The target was the tRNA-specific adenosine deaminase of a Marinimicrobia bacterium.

Target sequence: MDNKEKWMQYALKEAEKALKDDEVPIGAIVVKDDKIIGRGFNKTESLNDCTAHAEVIAITSAANSLEDWRLNDSSMYVTKEPCLMCFGAVINSRISKLYYGLKDPSNGFSAIVNSKKYNCKHLKLVESGILEFDCKYIIQNFFKNKRTKSIK

Starting minibinder sequence: GKKEILKRIKRLLPILIKLFEEISEKYKGDEKKQFEEIYKEFRKILMKNPDVFPALWRDFSEYIGKNYADSDLALKLSYNVFAKIHDDIEEAQQ

Co-folded model of the target and the binder:
């Protein structure tokens, strides 16, 4: 059985950490040599930082683990389609495979970039839909819970 | 092997689906009890099969997403049960 689901399940665990901080639950991991070398979850509200996305944090975490900014031969698993900023970070980091769960046609990188035409020298694979129903649920449940907790 | 894993998934998935549907109907209107009883029964099965757990979660989640797309409760129960058992499997492997 393909390990894609296994790794996305760990990305979902990162997303749940964002829930504890009342953040949109997006999580990411970076995997190299069958090991998680980087982890990240959304921290935009808690850090007051519009760039504190799960993907950017996971890339920084992985670079620290390797003591190298070059993440060649690694794979990222992220619960939601990266935005344009994060897709650029994936490219710059030299990650070779990008897996994501929930597509984001309005704000995802694919709304602007055709990854087959863009020169992504190191990025060899982009695949969506990994555990997409679970990735969708955790985000939808977050927004439902915020409406439930608020006095209407 | 791959063939053995697929045989186990084919056998176990219908059992999980049946348990989910029966327990959900039995405790209709009591979400907490639904979760507790589904978790208890799923845990008995899934803790014995950690190697196929990722595939079972995927296939079960796909079944729920396709057949219960209009049920927020079904999606919630499915996700929360598997996520909790994932934690249990991780703790047992430490």
């Amino acid at each position: 059985m393909d390990n894609k689901e296994k790794w996305m399940q760990y990305a979902l665990k990162e997303a749940e950490k964002a829930l504890k901080d009342d953040e949109v639950p997006i999580g990411a991991i970076v995997v190299k040599d069958d090991k998680i070398i980087g982890r990240g979850f959304n921290k935009t509200e808690s850090l007051n930082d519009c760039t504190a996305h799960a993907e950017v944090i996971a890339i920084t975490s992985a670079a620290n683990s390797l003591e190298d900014w070059r993440l060649n031969d690694s794979s990222m698993y992220v619960t939601k389609e990266p935005c344009l900023m994060c897709f650029g970070a994936v490219i710059n980091s030299r990650i070779s495979k990008l897996y994501y769960g929930l597509k984001d046609p309005s704000n995802g990188f694919s709304a602007i970039v055709n990854s087959k035409k863009y020169n992504c020298k190191h990025l060899k694979l982009v695949e969506s839909g990994i555990l997409e129903f679970d990735c969708k649920y955790i985000i939808q449940n977050f927004f439902k819970n915020k409406r439930t907790k608020s006095i209407k | 092997g791959k063939k053995e894993i697929l045989k186990r998934i084919k056998r176990l998935l219908p059992i999980l689906i049946k348990l989910f549907e029966e327990i959900s109907e039995k405790y209709k209107g009591d979400e907490k009890k639904q979760f507790e009883e589904i978790y208890k029964e799923f845990r008995k099965i899934l803790m014995k099969n950690p190697d196929v757990f990722p595939a079972l979660w995927r296939d079960f989640s796909e079944y729920i997403g396709k057949n219960y797309a209009d049920s927020d409760l079904a999606l919630k129960l499915s996700y929360n049960v598997f996520a909790k058992i994932h934690d249990d499997i991780e703790e047992a492997q430490q």

All structures were predicted, and each outcome reflects a computed score for the interface rather than a measurement.

Trial 1 made E62S in helix 3 of the starting binder, the first parent, and predicted binding was weaker. E62 had rested against the target's F133, and the serine variant could not be placed on the target with confidence. Glutamate has two methylene groups that can lie against an aromatic ring, so serine may simply have been too short. The mutation was dropped.

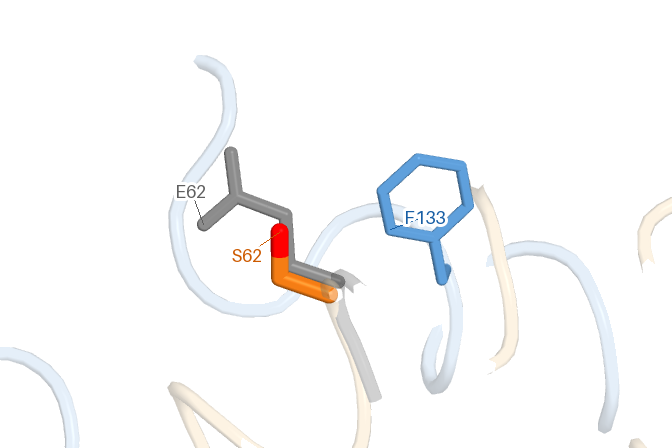
E62S beside target F133, with the old side chain in gray, the new one in orange and target residues in blue. In every panel, a dashed line is a polar contact in that particular model; only those that persist from model to model count as bonds in the text.

Trial 2 combined R58I+L75Q+E90D, and the predicted effect was strongly negative. In the parent, R58 on helix 3 lay against target E5 and L131 and formed a salt bridge with E5. On helix 4, L75 just grazed target Y137, while E90 touched and hydrogen-bonded to target Y10. The variant had no reliable pose and was discarded. Isoleucine cannot form a salt bridge and aspartate has less reach than glutamate, but the loss could not be assigned to any one mutation.

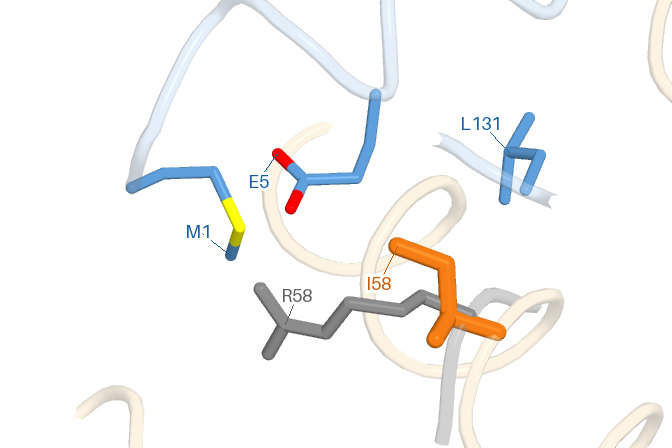
R58I with target M1, E5 and L131.

In trial 3, H86F was predicted to bind much more tightly. The histidine, on helix 4, had contacted target Q9 and K13. Phenylalanine kept both and also reached Y10, while binder L75 settled against target Y137. A larger, nonpolar ring probably suited the surface formed by the tyrosine and the aliphatic parts of its neighbors. This variant became the parent.

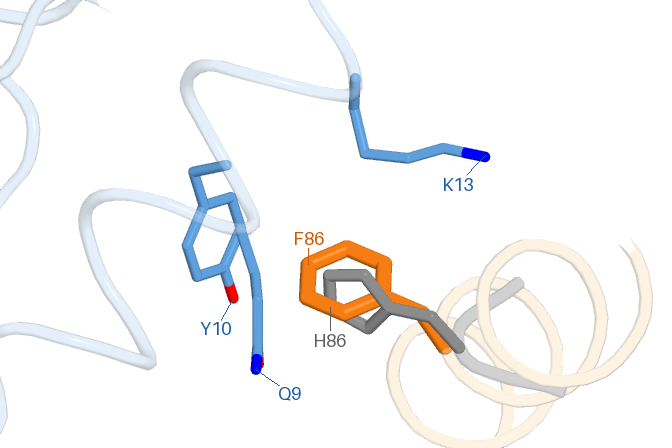
H86F with target Q9, Y10 and K13.

Trial 4 introduced I5V+K76M+Y79L, and predicted binding was greatly reduced. I5, in helix 1, had no consistent contact with the target. The other two sat on helix 4, where K76 leaned on target Y137 and Y79 spanned L12, E16, D134 and Y137, with a hydrogen bond to E16. No dependable complex emerged for the variant. Losing the tyrosine's ring and hydroxyl was a plausible cause, although Y79L was never tested alone. The parent was retained.

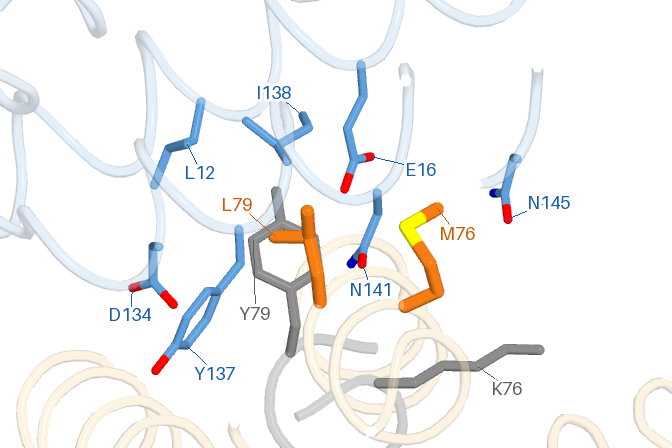
Y79L and K76M with target residues including L12, E16, D134 and Y137.

Trial 5, S61P+A83S+E90P, was inferior by the score. On helix 3, P61 touched target F133 but gave up the serine's hydrogen bond to D134. On helix 4, S83 kept a backbone hydrogen bond to target K13 and added hydrogen bonds to K13 and E16, whereas P90 lost hold of Y10. Elsewhere, binder W57 parted from target D134, and target F133 exchanged its contact with binder E62 for one with L75. The lost contacts, along with possible strain from two helical prolines, may have outweighed the gains. None of the mutations was kept.

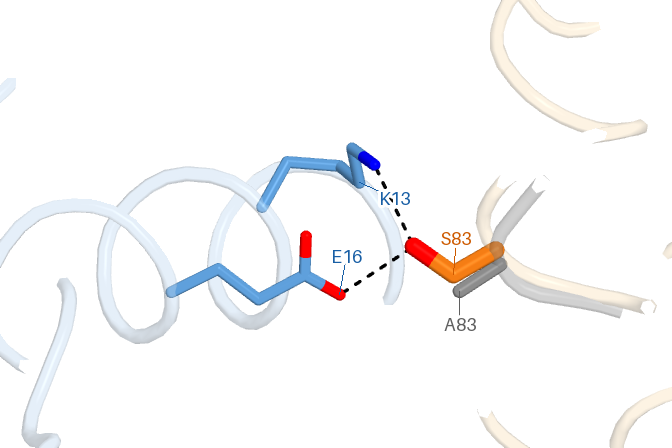
A83S with target K13 and E16.

Trial 6 tested A69P, which left predicted binding essentially unchanged. This binder position lay in a loop, and neither alanine nor proline made lasting contact with the target. The loop appeared to tolerate proline in this background, but the parent kept A69.

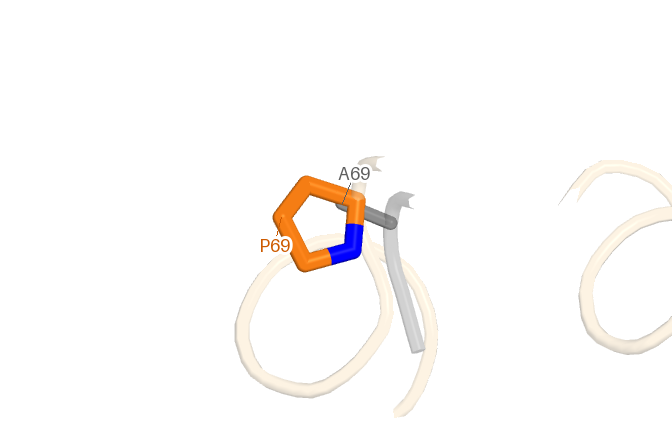
A69P, with no target residue near enough to be drawn.

With P54A in trial 7, the design was predicted to bind more weakly. P54, in helix 3, had fitted against target E5 and K6, and its backbone hydrogen-bonded to Q9. Alanine retained only the K6 contact. The proline ring probably supplied both packing surface and a backbone geometry suited to that hydrogen bond, so proline was not a liability everywhere. P54 stayed.

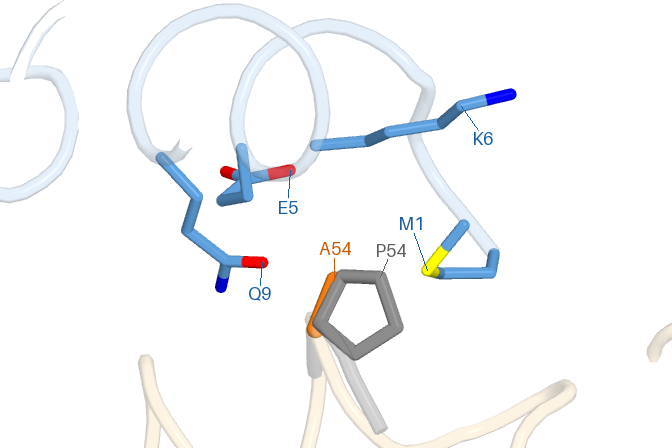
P54A with target M1, E5, K6 and Q9.

Trial 8 made L75P, and predicted binding was far weaker. The leucine had rested on target Y137, and the variant yielded no trustworthy pose. Proline lacks the amide hydrogen needed for a helix's internal hydrogen bonds, so it may have distorted helix 4 as well as removing a hydrophobic contact. It was not carried forward.

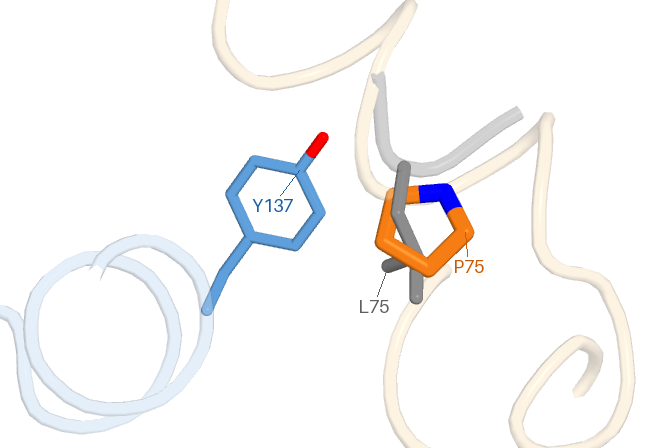
L75P with target Y137.

Trial 9 brought together F53S+E62I+A83Y, with a large negative predicted effect. In the parent's helix 3, F53 only brushed target Q9 and E62 lay against F133, while the backbone of A83 hydrogen-bonded to target K13. The variant's placement was too uncertain to reveal new contacts. Serine might have weakened the binder's own packing, or tyrosine might have crowded the interface, but these possibilities could not be separated. The parent stood.

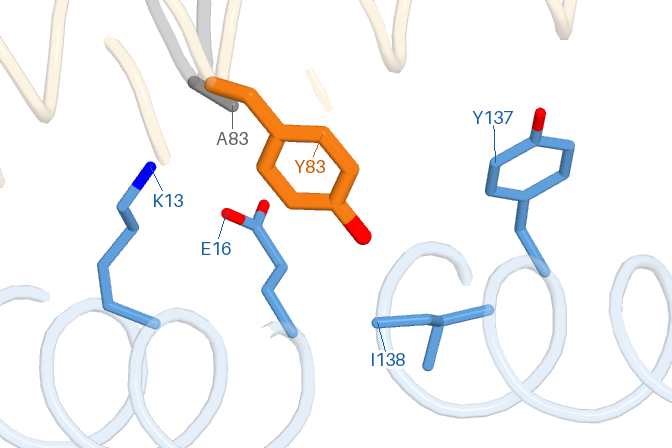
A83Y laid onto the parent's pose, with target K13, E16, Y137 and I138.

After L75I in trial 10, predicted binding was about the same. Isoleucine met target Y137 just as leucine had, which suggested that this contact could accept either branching pattern in a nonpolar side chain of that size. Leucine remained in the parent.

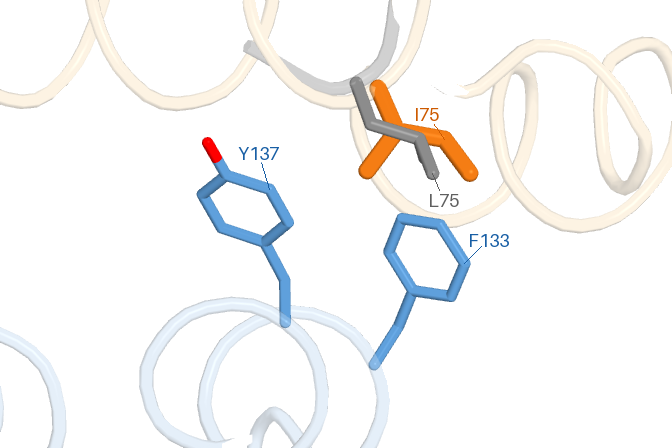
L75I with target F133 and Y137.

Trial 11 applied P14K+S61R+A83R, and predicted binding was greatly improved. Position 14, in helix 1, had no steady partner on the target before or after. Where S61 had hydrogen-bonded to target D134, R61 formed a salt bridge with it and lay along both F133 and D134. Where A83 had offered only a backbone hydrogen bond to target K13, R83 stretched across K13 and E16, formed a salt bridge with E16 and hydrogen-bonded to the backbone of Q9.

The surrounding contacts shifted too. Binder L75 gained target F133, and binder E90 gained a salt bridge to K13, while packing was lost between W57 and target D134, E62 and target F133, and F86 and target K13. Long, positive side chains reaching two acidic target residues offered a likely explanation, though no mutation's share was isolated. All three joined H86F in the new parent.

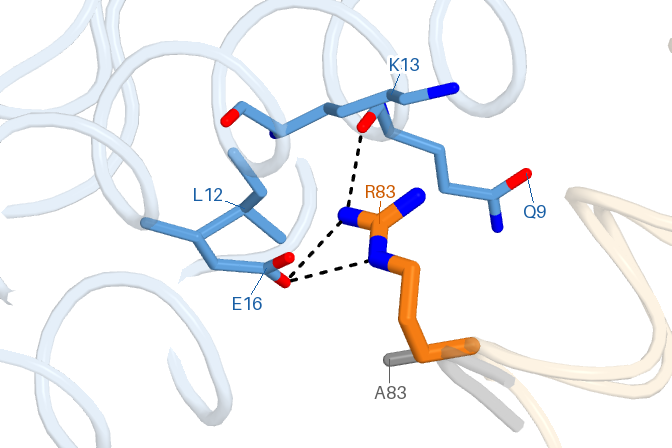
A83R with target Q9, L12, K13 and E16.

In trial 12, W57R was far inferior by the score. The tryptophan, on helix 3, had pressed against target Q9 and hydrogen-bonded to D134. Arginine made only a hydrogen bond to Q9. The binder also lost the hydrogen bonds from P54 and R83 to target Q9 and the contact of L75 with F133, although E62 regained F133. The rigid indole may have helped hold these neighbors in register, and a nearby aspartate did not guarantee arginine a salt bridge. W57 was retained.

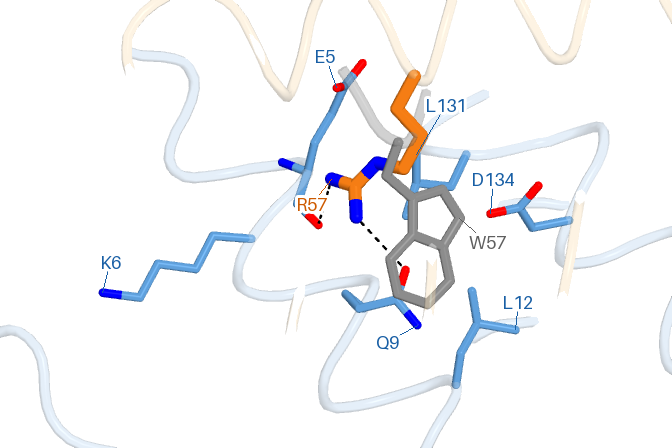
W57R with target E5, K6, Q9, L12, L131 and D134.

Trial 13 substituted L75K, and predicted binding was reduced. Lysine still touched target F133 and Y137. Binder W57 regained packing against target D134, while R83 lost its hydrogen bond to the backbone of target Q9. These small shifts did not clearly explain the result, but a charged group may have been less suitable than leucine beside two aromatic rings. The mutation was set aside.

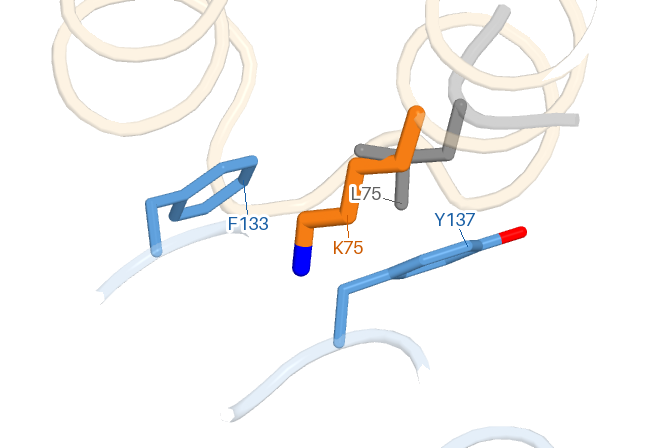
L75K with target F133 and Y137.

The R83P variant of trial 14 was predicted to bind much more weakly. Arginine had engaged target Q9, K13 and E16, and with proline no binding arrangement could be assigned confidently. Proline could not supply the salt bridge to E16 and may also have bent helix 4, so the result did not reveal the value of arginine alone. The parent kept R83.

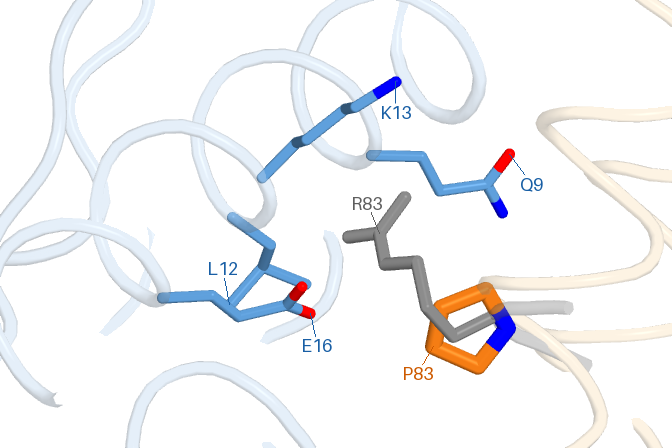
R83P laid onto the parent's pose, with target Q9, L12, K13 and E16.

Trial 15 made K32E, and the predicted effect was roughly neutral. Neither residue at this helix 2 position engaged the target consistently, which probably explained why even a charge reversal mattered so little. The mutation was not adopted.

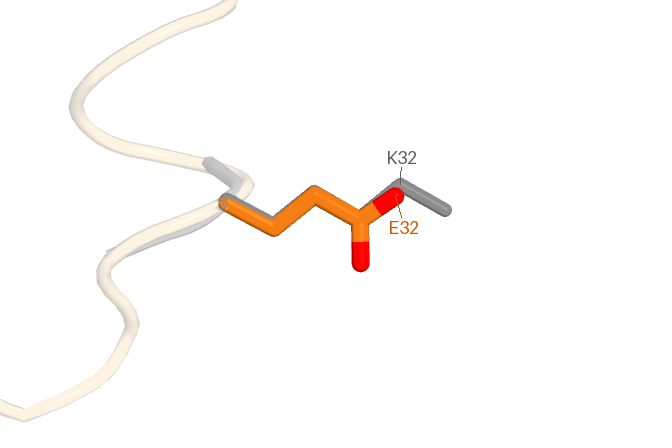
K32E, with no target residue close enough to appear.

Trial 16 returned to A69P, now in the parent from trial 11, and predicted binding was far weaker. The loop alanine still had no stable target contact, yet the variant lacked a reliable pose and was dropped. Contacts did not explain the difference from trial 6. The newer parent may have been less tolerant of a stiffened loop, or the prediction itself may have been variable.

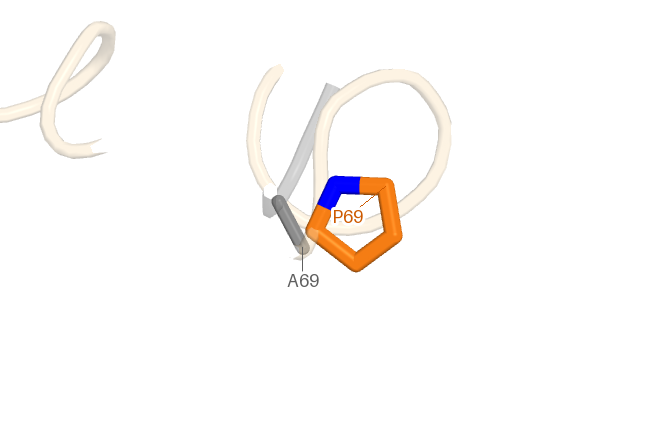
A69P laid onto the parent's pose, with no target residue near enough to be shown.

The best design overall was the one from trial 11, carrying P14K+S61R+A83R+H86F. Its predicted binding was far stronger than that of the starting design, and its interface was modelled with confidence.

Final sequence: GKKEILKRIKRLLKILIKLFEEISEKYKGDEKKQFEEIYKEFRKILMKNPDVFPALWRDFREYIGKNYADSDLALKLSYNVFRKIFDDIEEAQQ

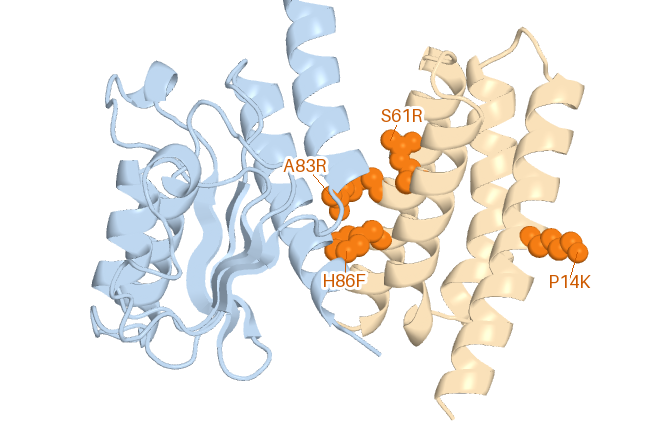
The whole final complex, with the target in pale blue, the binder in pale orange and side chains that differ from the start as orange spheres.

The predictions favored an interface carried by binder helices 3 and 4. On helix 3, they preferred proline at 54 against target E5, K6 and Q9, and tryptophan at 57 between target Q9 and D134. On helix 4, they preferred phenylalanine at 86 beside target Q9 and Y10, the only gain traced to a single mutation, and an aliphatic side chain at 75 near target F133 and Y137. Binder Y79 supplied broad packing and a hydrogen bond to target E16, though it was changed only alongside other residues.

Around these positions, the best design matched the target's charges. Binder R58, R61 and R83 paired with target E5, D134 and E16, respectively, while binder D87 and E90 met target K13 and binder D72 met K144. Support for these pairs came mostly from combined mutations, and D72 and D87 were never varied. The predictions disfavored proline at 75 or 83, lysine at 75, arginine at 57 and alanine at 54, as well as serine at 62 in the starting design and proline at 69 in the final one.